Researcher: The target is a ParB/Sulfiredoxin domain-containing protein from Pseudomonadota, possibly a single domain of it: MQTISSQHFLDDDIVAAKLAAQDFEVSVSPEFEFDGQVIRVVLDGHHSLAAAKLAGVEPEWVTADATKNDTVALLERGDIETFLEATWGDGDYYNVDTKECVW

The starting design is a 91-residue minibinder: QKYYLRIKIYAPGLSFREKLAINKQLRKALENFDPEKIADALARLTTDGVEGSPDQITFRLDSGNEFTLRVSVSIDKEKGKVNIILRAPPN

The two are predicted to dock like this:
């Protein structure tokens, strides 16, 4: 399973604030299969993720609830490409651990 | 100074996979770009499958499909970011 993100640009001041507050909560999609790979998408908390990596700690992963999130509900219906377009941020999707582009 | 390429594609007639392919082709074509000459670099692209002009870029995908998109570019030197916006052709 890979955790992926499409947000490349981060504000260093915000990352520093998250680190100081020890705010390492990262919102992710449920796991899903796409293109033969099992993945989940970072939905929110990109600066907290960067802060956790600076601190050398595992992020606090929180899986978004599809019953209360219309974007995540797209995954539950099998509308995976629509979901990926809705969550597409400022660049290519990349593995948050390896930094390599997924596709 | 290191620059990040931000590529956004606003083309409702293209699928997500087609947008992914276009993004990859453009990033590869620009892997050694000079940020201060990015508009000139885009206009002169002749890498396999990517052909630029002053305001448009044509992409030939591995599928054989071909797409021409309007291009605009802006540079944020303070944050080290180049924004490249691709849009469906003019009406």
């Amino acid at each position: 399973m890979q955790t992926i993100s499409s947000q490349h640009f981060l504000d260093d001041d915000i990352v520093a604030a998250k680190l100081a507050a020890q705010d390492f909560e990262v919102s992710v999609s449920p796991e899903f299969e796409f293109d033969g790979q099992v993945i989940r998408v970072v939905l929110d908390g990109h600066h907290s993720l960067a802060a956790a990596k600076l601190a050398g700690v595992e992020p606090e992963w929180v899986t978004a609830d599809a019953t209360k999130n219309d974007t995540v509900a797209l995954l539950e219906r099998g509308d995976i490409e629509t979901f990926l377009e809705a969550t597409w941020g400022d660049g290519d999707y990349y593995n948050v651990d390896t930094k390599e582009c997924v596709w | 100074q290191k620059y990040y390429l931000r590529i956004k594609i606003y083309a409702p007639g293209l699928s997500f996979r087609e947008k992914l392919a276009i993004n990859k082709q453009l990033r590869k074509a620009l892997e050694n770009f000079d940020p201060e000459k990015i508009a000139d670099a885009l206009a002169r692209l002749t890498t396999d499958g990517v052909e630029g002009s002053p305001d448009q870029i044509t992409f030939r995908l591995d599928s054989g499909n071909e797409f021409t998109l309007r291009v605009s570019v802006s540079i944020d030197k303070e944050k080290g970011k180049v924004n490249i916006i691709l849009r469906a052709p003019p009406n």

Where do they meet?

Modeller: All structures and binding outcomes here are computed, not measured. The target offers an aromatic patch of Phe34, Trp88, Tyr93 and Trp103, along with Leu84 and the acidic Asp35, Glu81, Glu85, Asp90 and Asp92. The binder's first helix presents Phe16, Arg17, Lys19, Leu20 and Lys24 to this surface. Its first strand reaches target His8, Gly89 and Asp90, and one of its loops meets target Phe9.

Researcher: What do the binder replacements L20R/E66T do?

Modeller: That candidate ranks worse than the start. Binder Leu20 rests against target Trp88 and Trp103, while Glu66, on the binder's third strand, has no steady partner. The candidate cannot be placed reliably. A long, charged side chain may fit poorly beside the tryptophans, but neither replacement is tested alone.

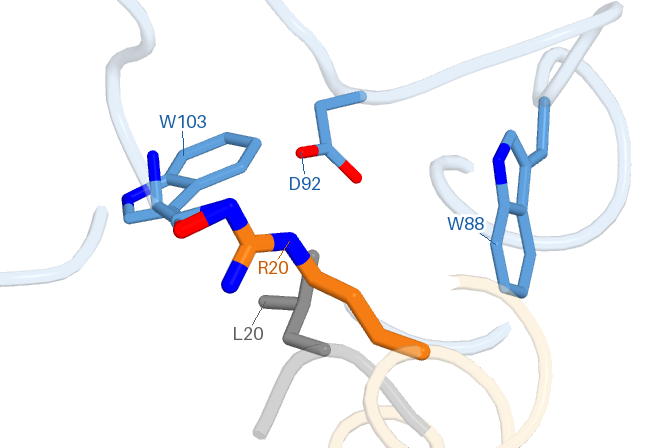
L20R beside target Trp88, Asp92 and Trp103, with the old side chain gray, the new one orange and target residues blue. Only one of the repeated predictions is pictured each time, with dashes for its possible hydrogen bonds; the text goes by what most predictions agree on, which may be fewer bonds.

Researcher: How about K19R/K79N?

Modeller: Predicted affinity falls. Binder Lys19 forms a salt bridge with target Glu85 and leans on Trp88, and the binder's loop residue Lys79 touches target Phe9. Arginine preserves the charge, but no dependable binding arrangement emerges to explain the loss.

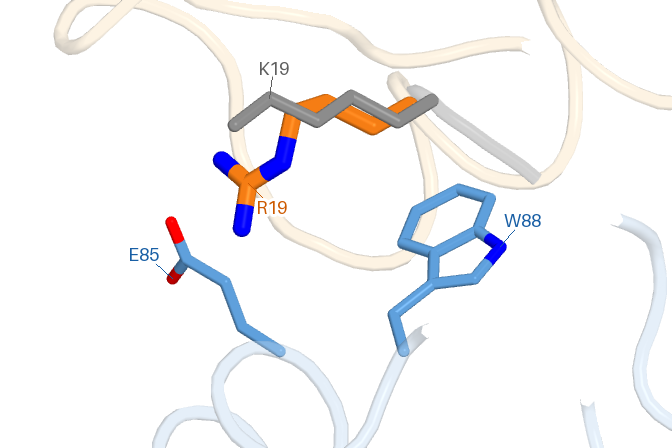
K19R with target Glu85 and Trp88.

Researcher: And L14N/F16R?

Modeller: It underperforms in silico, and its placement is uncertain. Leu14, in a binder loop, makes no consistent contact, whereas Phe16 nestles among target Glu81, Leu84, Glu85, Trp88, Tyr93 and Trp103. Burying a charge there is probably costly despite the nearby acids.

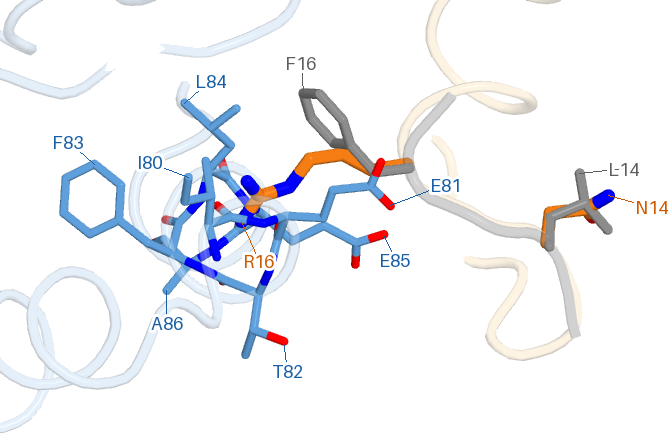
L14N/F16R laid onto the earlier design's pose, beside target Ile80 through Ala86.

Researcher: What does F16Q do alone?

Modeller: It is predicted to diminish binding. The ring's contacts give way to no well-defined complex, suggesting that a neutral, polar side chain cannot supply the hydrophobic surface this pocket needs.

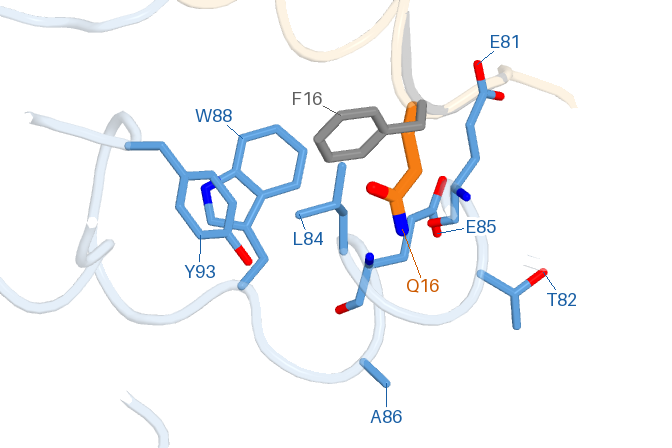
F16Q laid onto the earlier design's pose, near target Glu81, Leu84, Glu85, Trp88 and Tyr93.

Researcher: How does R6M/K19Y fare?

Modeller: It ranks worse, with no trustworthy pose. Arg6, on the binder's first strand, originally lies against target Asp90, and tyrosine cannot reproduce Lys19's salt bridge to target Glu85. Removing positive charges may be unfavorable against so acidic a surface.

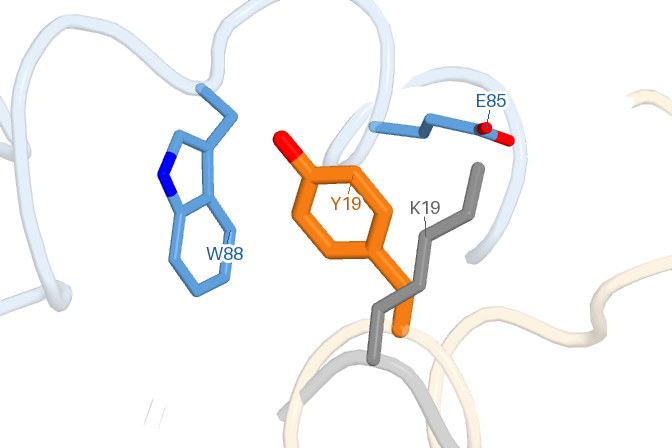
K19Y with target Glu85 and Trp88.

Researcher: What about N23E/R27I?

Modeller: This pair underperforms the start in silico. On the binder's first helix, Asn23 grazes target Trp88 and Asp92, and Arg27 grazes target Gly91 and Asp92. The new contacts are unresolved, but adding an acid and removing a base near Asp92 could cause repulsion.

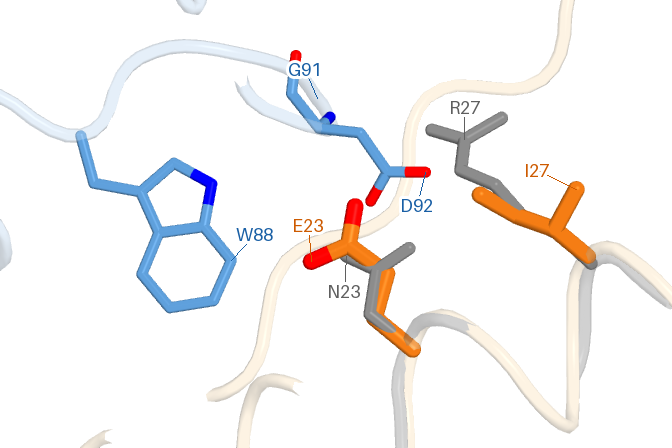
N23E/R27I laid onto the earlier design's pose, with target Trp88, Gly91 and Asp92.

Researcher: And I7Y/K24R?

Modeller: Predicted affinity rises, making this the best design so far. Binder Arg24, like the lysine, lies against target Trp103 and hydrogen-bonds to its backbone. Tyr7, on the binder's first strand, only brushes target Asp90, as isoleucine does. Elsewhere, binder Lys8 gains a hydrogen bond to the target's Trp88 backbone, and binder Arg27 meets target Cys101. The benefit may be indirect, and both replacements carry forward without separate credit.

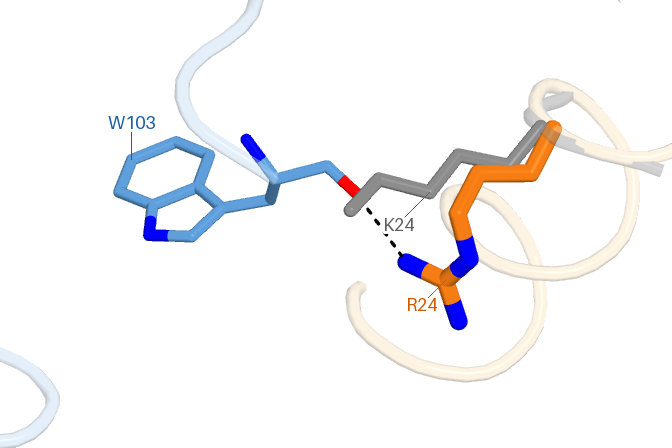
K24R with target Trp103.

Researcher: What happens with Y4L/K79A?

Modeller: It ranks about level with the best design so far and is not kept. On the binder's first strand, Leu4 covers target His8 and Phe9 as Tyr4 does. Binder position 79 lets go of Phe9 while binder Arg6 picks it up, so the lysine's contact looks dispensable.

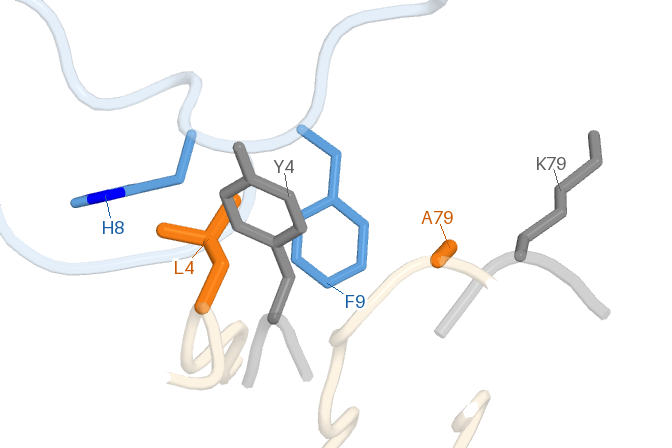
Y4L/K79A with target His8 and Phe9.

Researcher: What does L20N do?

Modeller: It is predicted to boost binding and joins the best design so far. Leucine offers only nonpolar contact with target Trp88 and Trp103. Asparagine sits against target Trp88 and Asp92, hydrogen-bonding to Trp88 and the Tyr93 backbone, so its small amide seems to satisfy polar groups amid the aromatics.

The binder also shifts. Its Lys2 gains a salt bridge to target Asp11, and its Tyr7 settles onto target Asp90 and Gly91. In exchange, binder Tyr4, Arg6 and Lys8 lose interactions with target His8, Asp90 and Trp88, respectively.

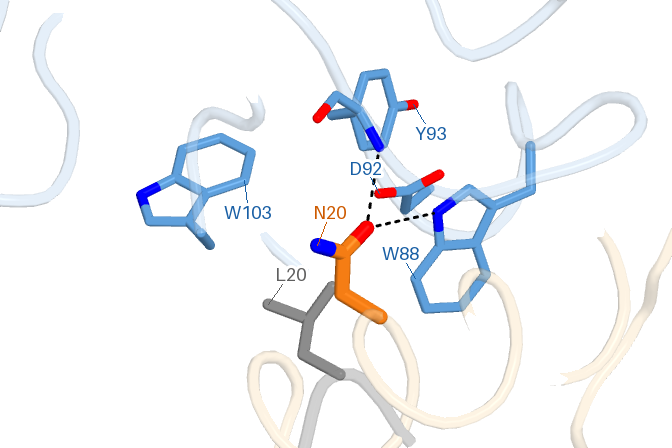
L20N with target Trp88, Asp92, Tyr93 and Trp103.

Researcher: How about Y7R/F16W?

Modeller: Predicted affinity falls sharply. Binder position 7 trades its hydrogen bonds and packing along target Gly89 to Gly91 for a salt bridge with Asp92. Binder Trp16 keeps most pocket contacts but loses target Glu81. The pose moves, parting binder Asn20 from target Trp88 and breaking the Lys2 salt bridge, despite gains elsewhere. The bulkier ring may displace the helix, though either replacement could be responsible.

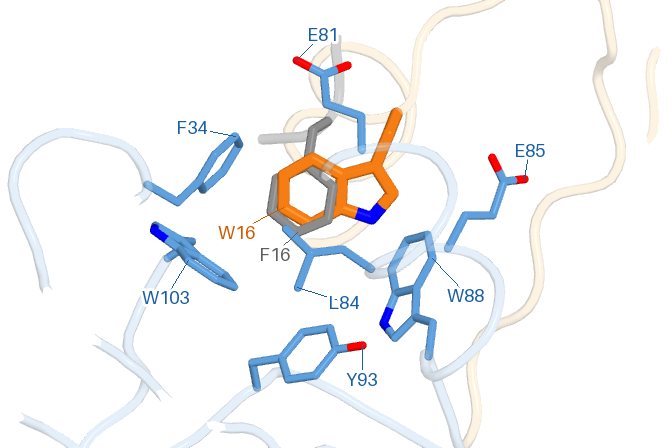
F16W amid target Phe34, Glu81, Leu84, Glu85, Trp88, Tyr93 and Trp103.

Researcher: And R6T?

Modeller: Predicted affinity is about unchanged, so arginine stays. In this pose binder Arg6 only skims target Ala86, Trp88 and Gly89, and threonine skims Gly89, leaving apparently little to lose.

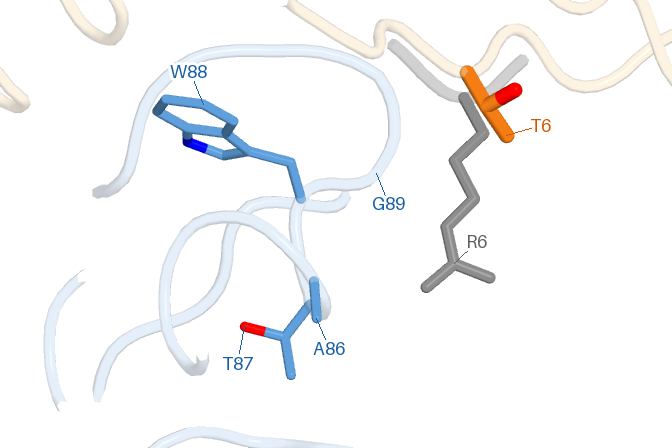
R6T with target Ala86 through Gly89.

Researcher: What comes of K2R/R17M?

Modeller: It ranks about the same and is set aside. Binder Arg2, in a loop, stays against target Phe9 and Asp11 but lacks the lysine's salt bridge. Binder position 17 exchanges its salt bridge to target Asp35 for packing against Phe34, Asp35 and Trp103, while binder Asn20 loses its hydrogen bond to target Trp88. Gains and losses may cancel.

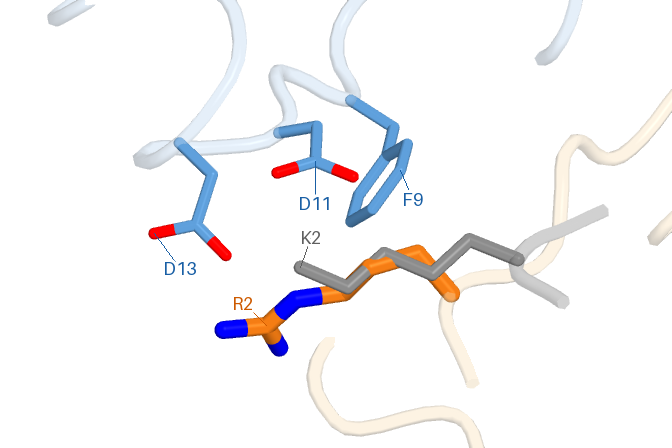
K2R with target Phe9, Asp11 and Asp13.

Researcher: How does F16R/R24A fare?

Modeller: It ranks far worse and has no reliable placement. The binder gives up both its pocket-filling ring and Arg24, which by now forms a salt bridge with target Asp92, touches Cys101 and hydrogen-bonds to the Trp103 backbone. Both losses could matter.

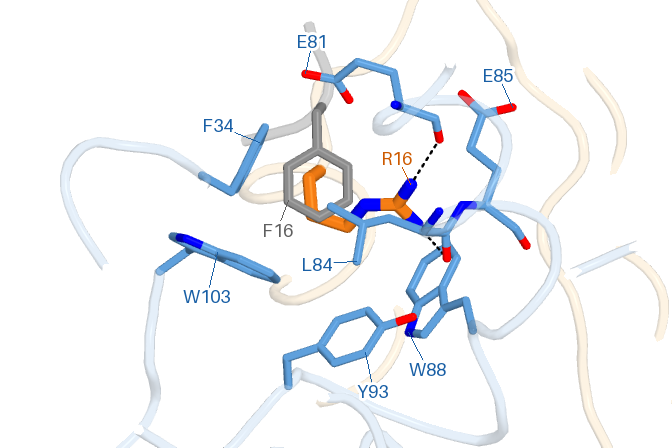
F16R with target residues including Phe34, Leu84, Trp88 and Trp103.

Researcher: And F16S?

Modeller: That is predicted to diminish binding greatly, with no convincing complex. Small, polar serine presumably leaves empty the space that phenylalanine fills between target Leu84 and the aromatic residues.

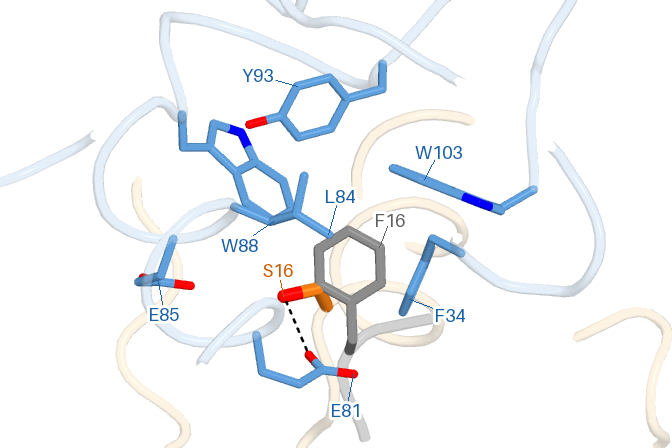
F16S with target residues including Phe34, Leu84, Trp88 and Tyr93.

Researcher: What about R17M/N23A?

Modeller: It outperforms the best design so far in silico, and both replacements carry forward. Binder Met17 gives up the salt bridge to target Asp35 and lies against Phe34 and Trp103, plausibly extending the hydrophobic contact. Binder Ala23 touches target Trp88 and Asp92, where asparagine touches Trp88 and Gly91.

The binder's Tyr7 gains backbone hydrogen bonds with target Trp88 and Asp90, and its Arg6 takes over from Tyr7 in packing against Asp90. Binder Lys2 loses its salt bridge, and Lys19 its contact with target Trp88. Since R17M brings no gain when paired with K2R, methionine alone cannot be credited.

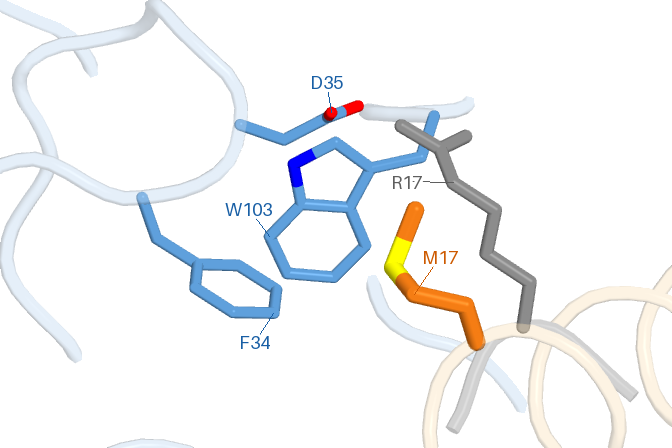
R17M with target Phe34, Asp35 and Trp103.

Researcher: What happens with M17R/R27S?

Modeller: Predicted affinity falls steeply. Binder Arg17 recovers the salt bridge to target Asp35 but forfeits methionine's aromatic neighbors. Binder Arg27 contacts target His8 and pairs with Asp92, whereas serine hardly reaches His8, Asp90 and Gly91. Binder Asn20 also loses target Trp103. The restored salt bridge apparently cannot cover these combined losses.

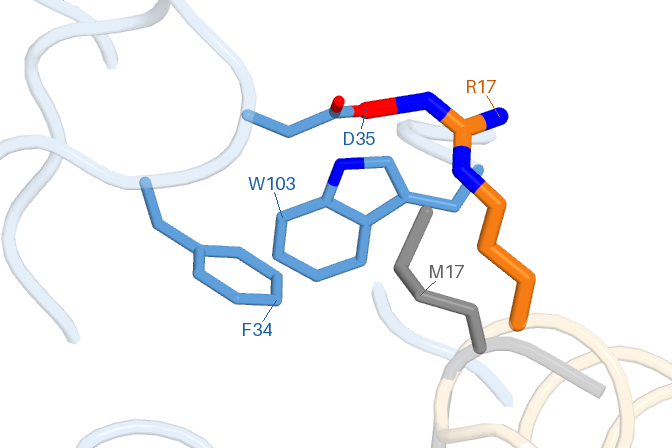
M17R with target Phe34, Asp35 and Trp103.

Researcher: What does F16Y do?

Modeller: It underperforms in silico by a wide margin. Tyrosine gains a hydrogen bond to the target's Leu84 backbone but loses Phe34 and Glu81, including the backbone hydrogen bond that binder Phe16 makes to the latter. Binder Asn20 also loses its packing against target Trp88. The pocket seems to accommodate even an added hydroxyl poorly.

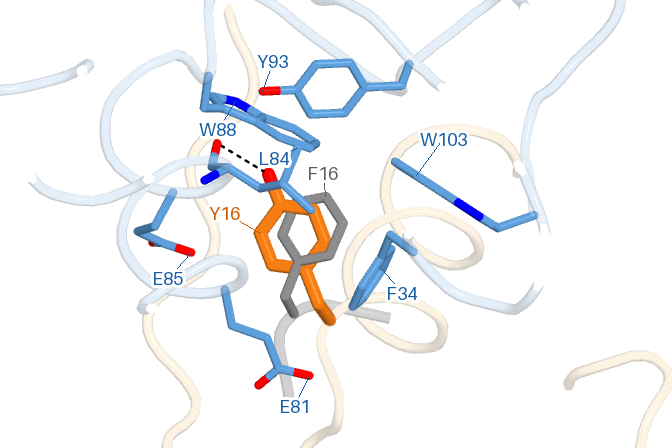
F16Y with target residues including Phe34, Glu81, Leu84 and Trp88.

Researcher: And F16Y/A23S?

Modeller: It ranks far worse than the best design so far. Binder Tyr16 again lacks target Phe34 and the hydrogen bond to Glu81, and here loses Glu85. Binder Ser23 keeps alanine's neighbors, target Trp88 and Asp92, and binder Met17 adds target Asp35. Given its effect alone, tyrosine is the likely cause.

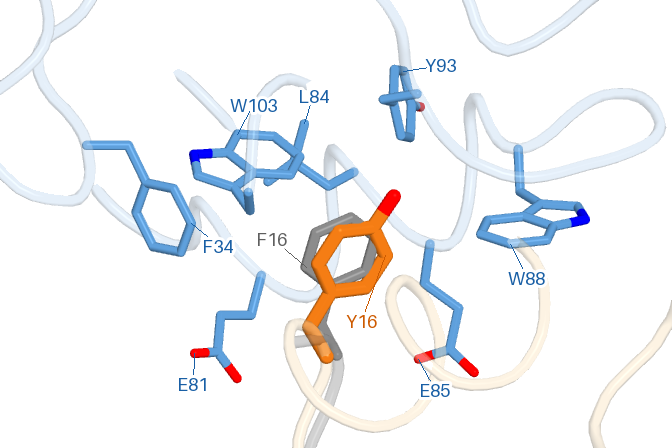
F16Y with target residues including Phe34, Glu81, Glu85 and Trp103.

Researcher: Which design is best overall?

Modeller: The one carrying I7Y/R17M/L20N/N23A/K24R, which ranks far better than the start and has a confidently predicted interface: QKYYLRYKIYAPGLSFMEKNAIARQLRKALENFDPEKIADALARLTTDGVEGSPDQITFRLDSGNEFTLRVSVSIDKEKGKVNIILRAPPN

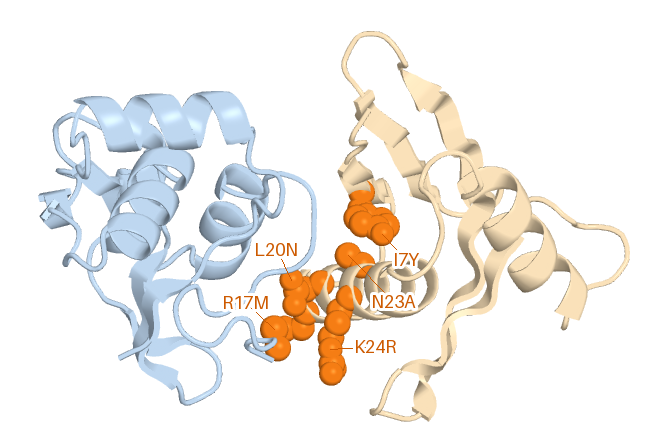
The whole final complex, with the target pale blue, the binder pale orange and side chains that differ from the start as orange spheres.

Researcher: So what does this target want from a binder?

Modeller: The predictions favor a helix anchored by Phe16 in the pocket lined by target Phe34, Leu84, Trp88, Tyr93 and Trp103. They also favor a small amide at binder position 20, which hydrogen-bonds to the target's Tyr93 backbone in the final design. Hydrophobic Met17 and compact Ala23 are supported as a pair, as are Tyr7 and Arg24. Binder Tyr7 ties its backbone to the target's loop at Trp88 and Asp90, while binder Arg24 rests against target Asp92 and Cys101.

Around that core, the predictions favor positive side chains, with binder Lys19 facing target Glu85 and binder Arg27 facing target Asp92, although the evidence comes from paired replacements. Binder positions 4, 6 and 79 tolerate some change. The predictions caution against stripping positive charge from the rim or putting arginine at position 20, and most clearly against replacing Phe16, since every candidate with a charged, polar or larger aromatic residue there ranks worse.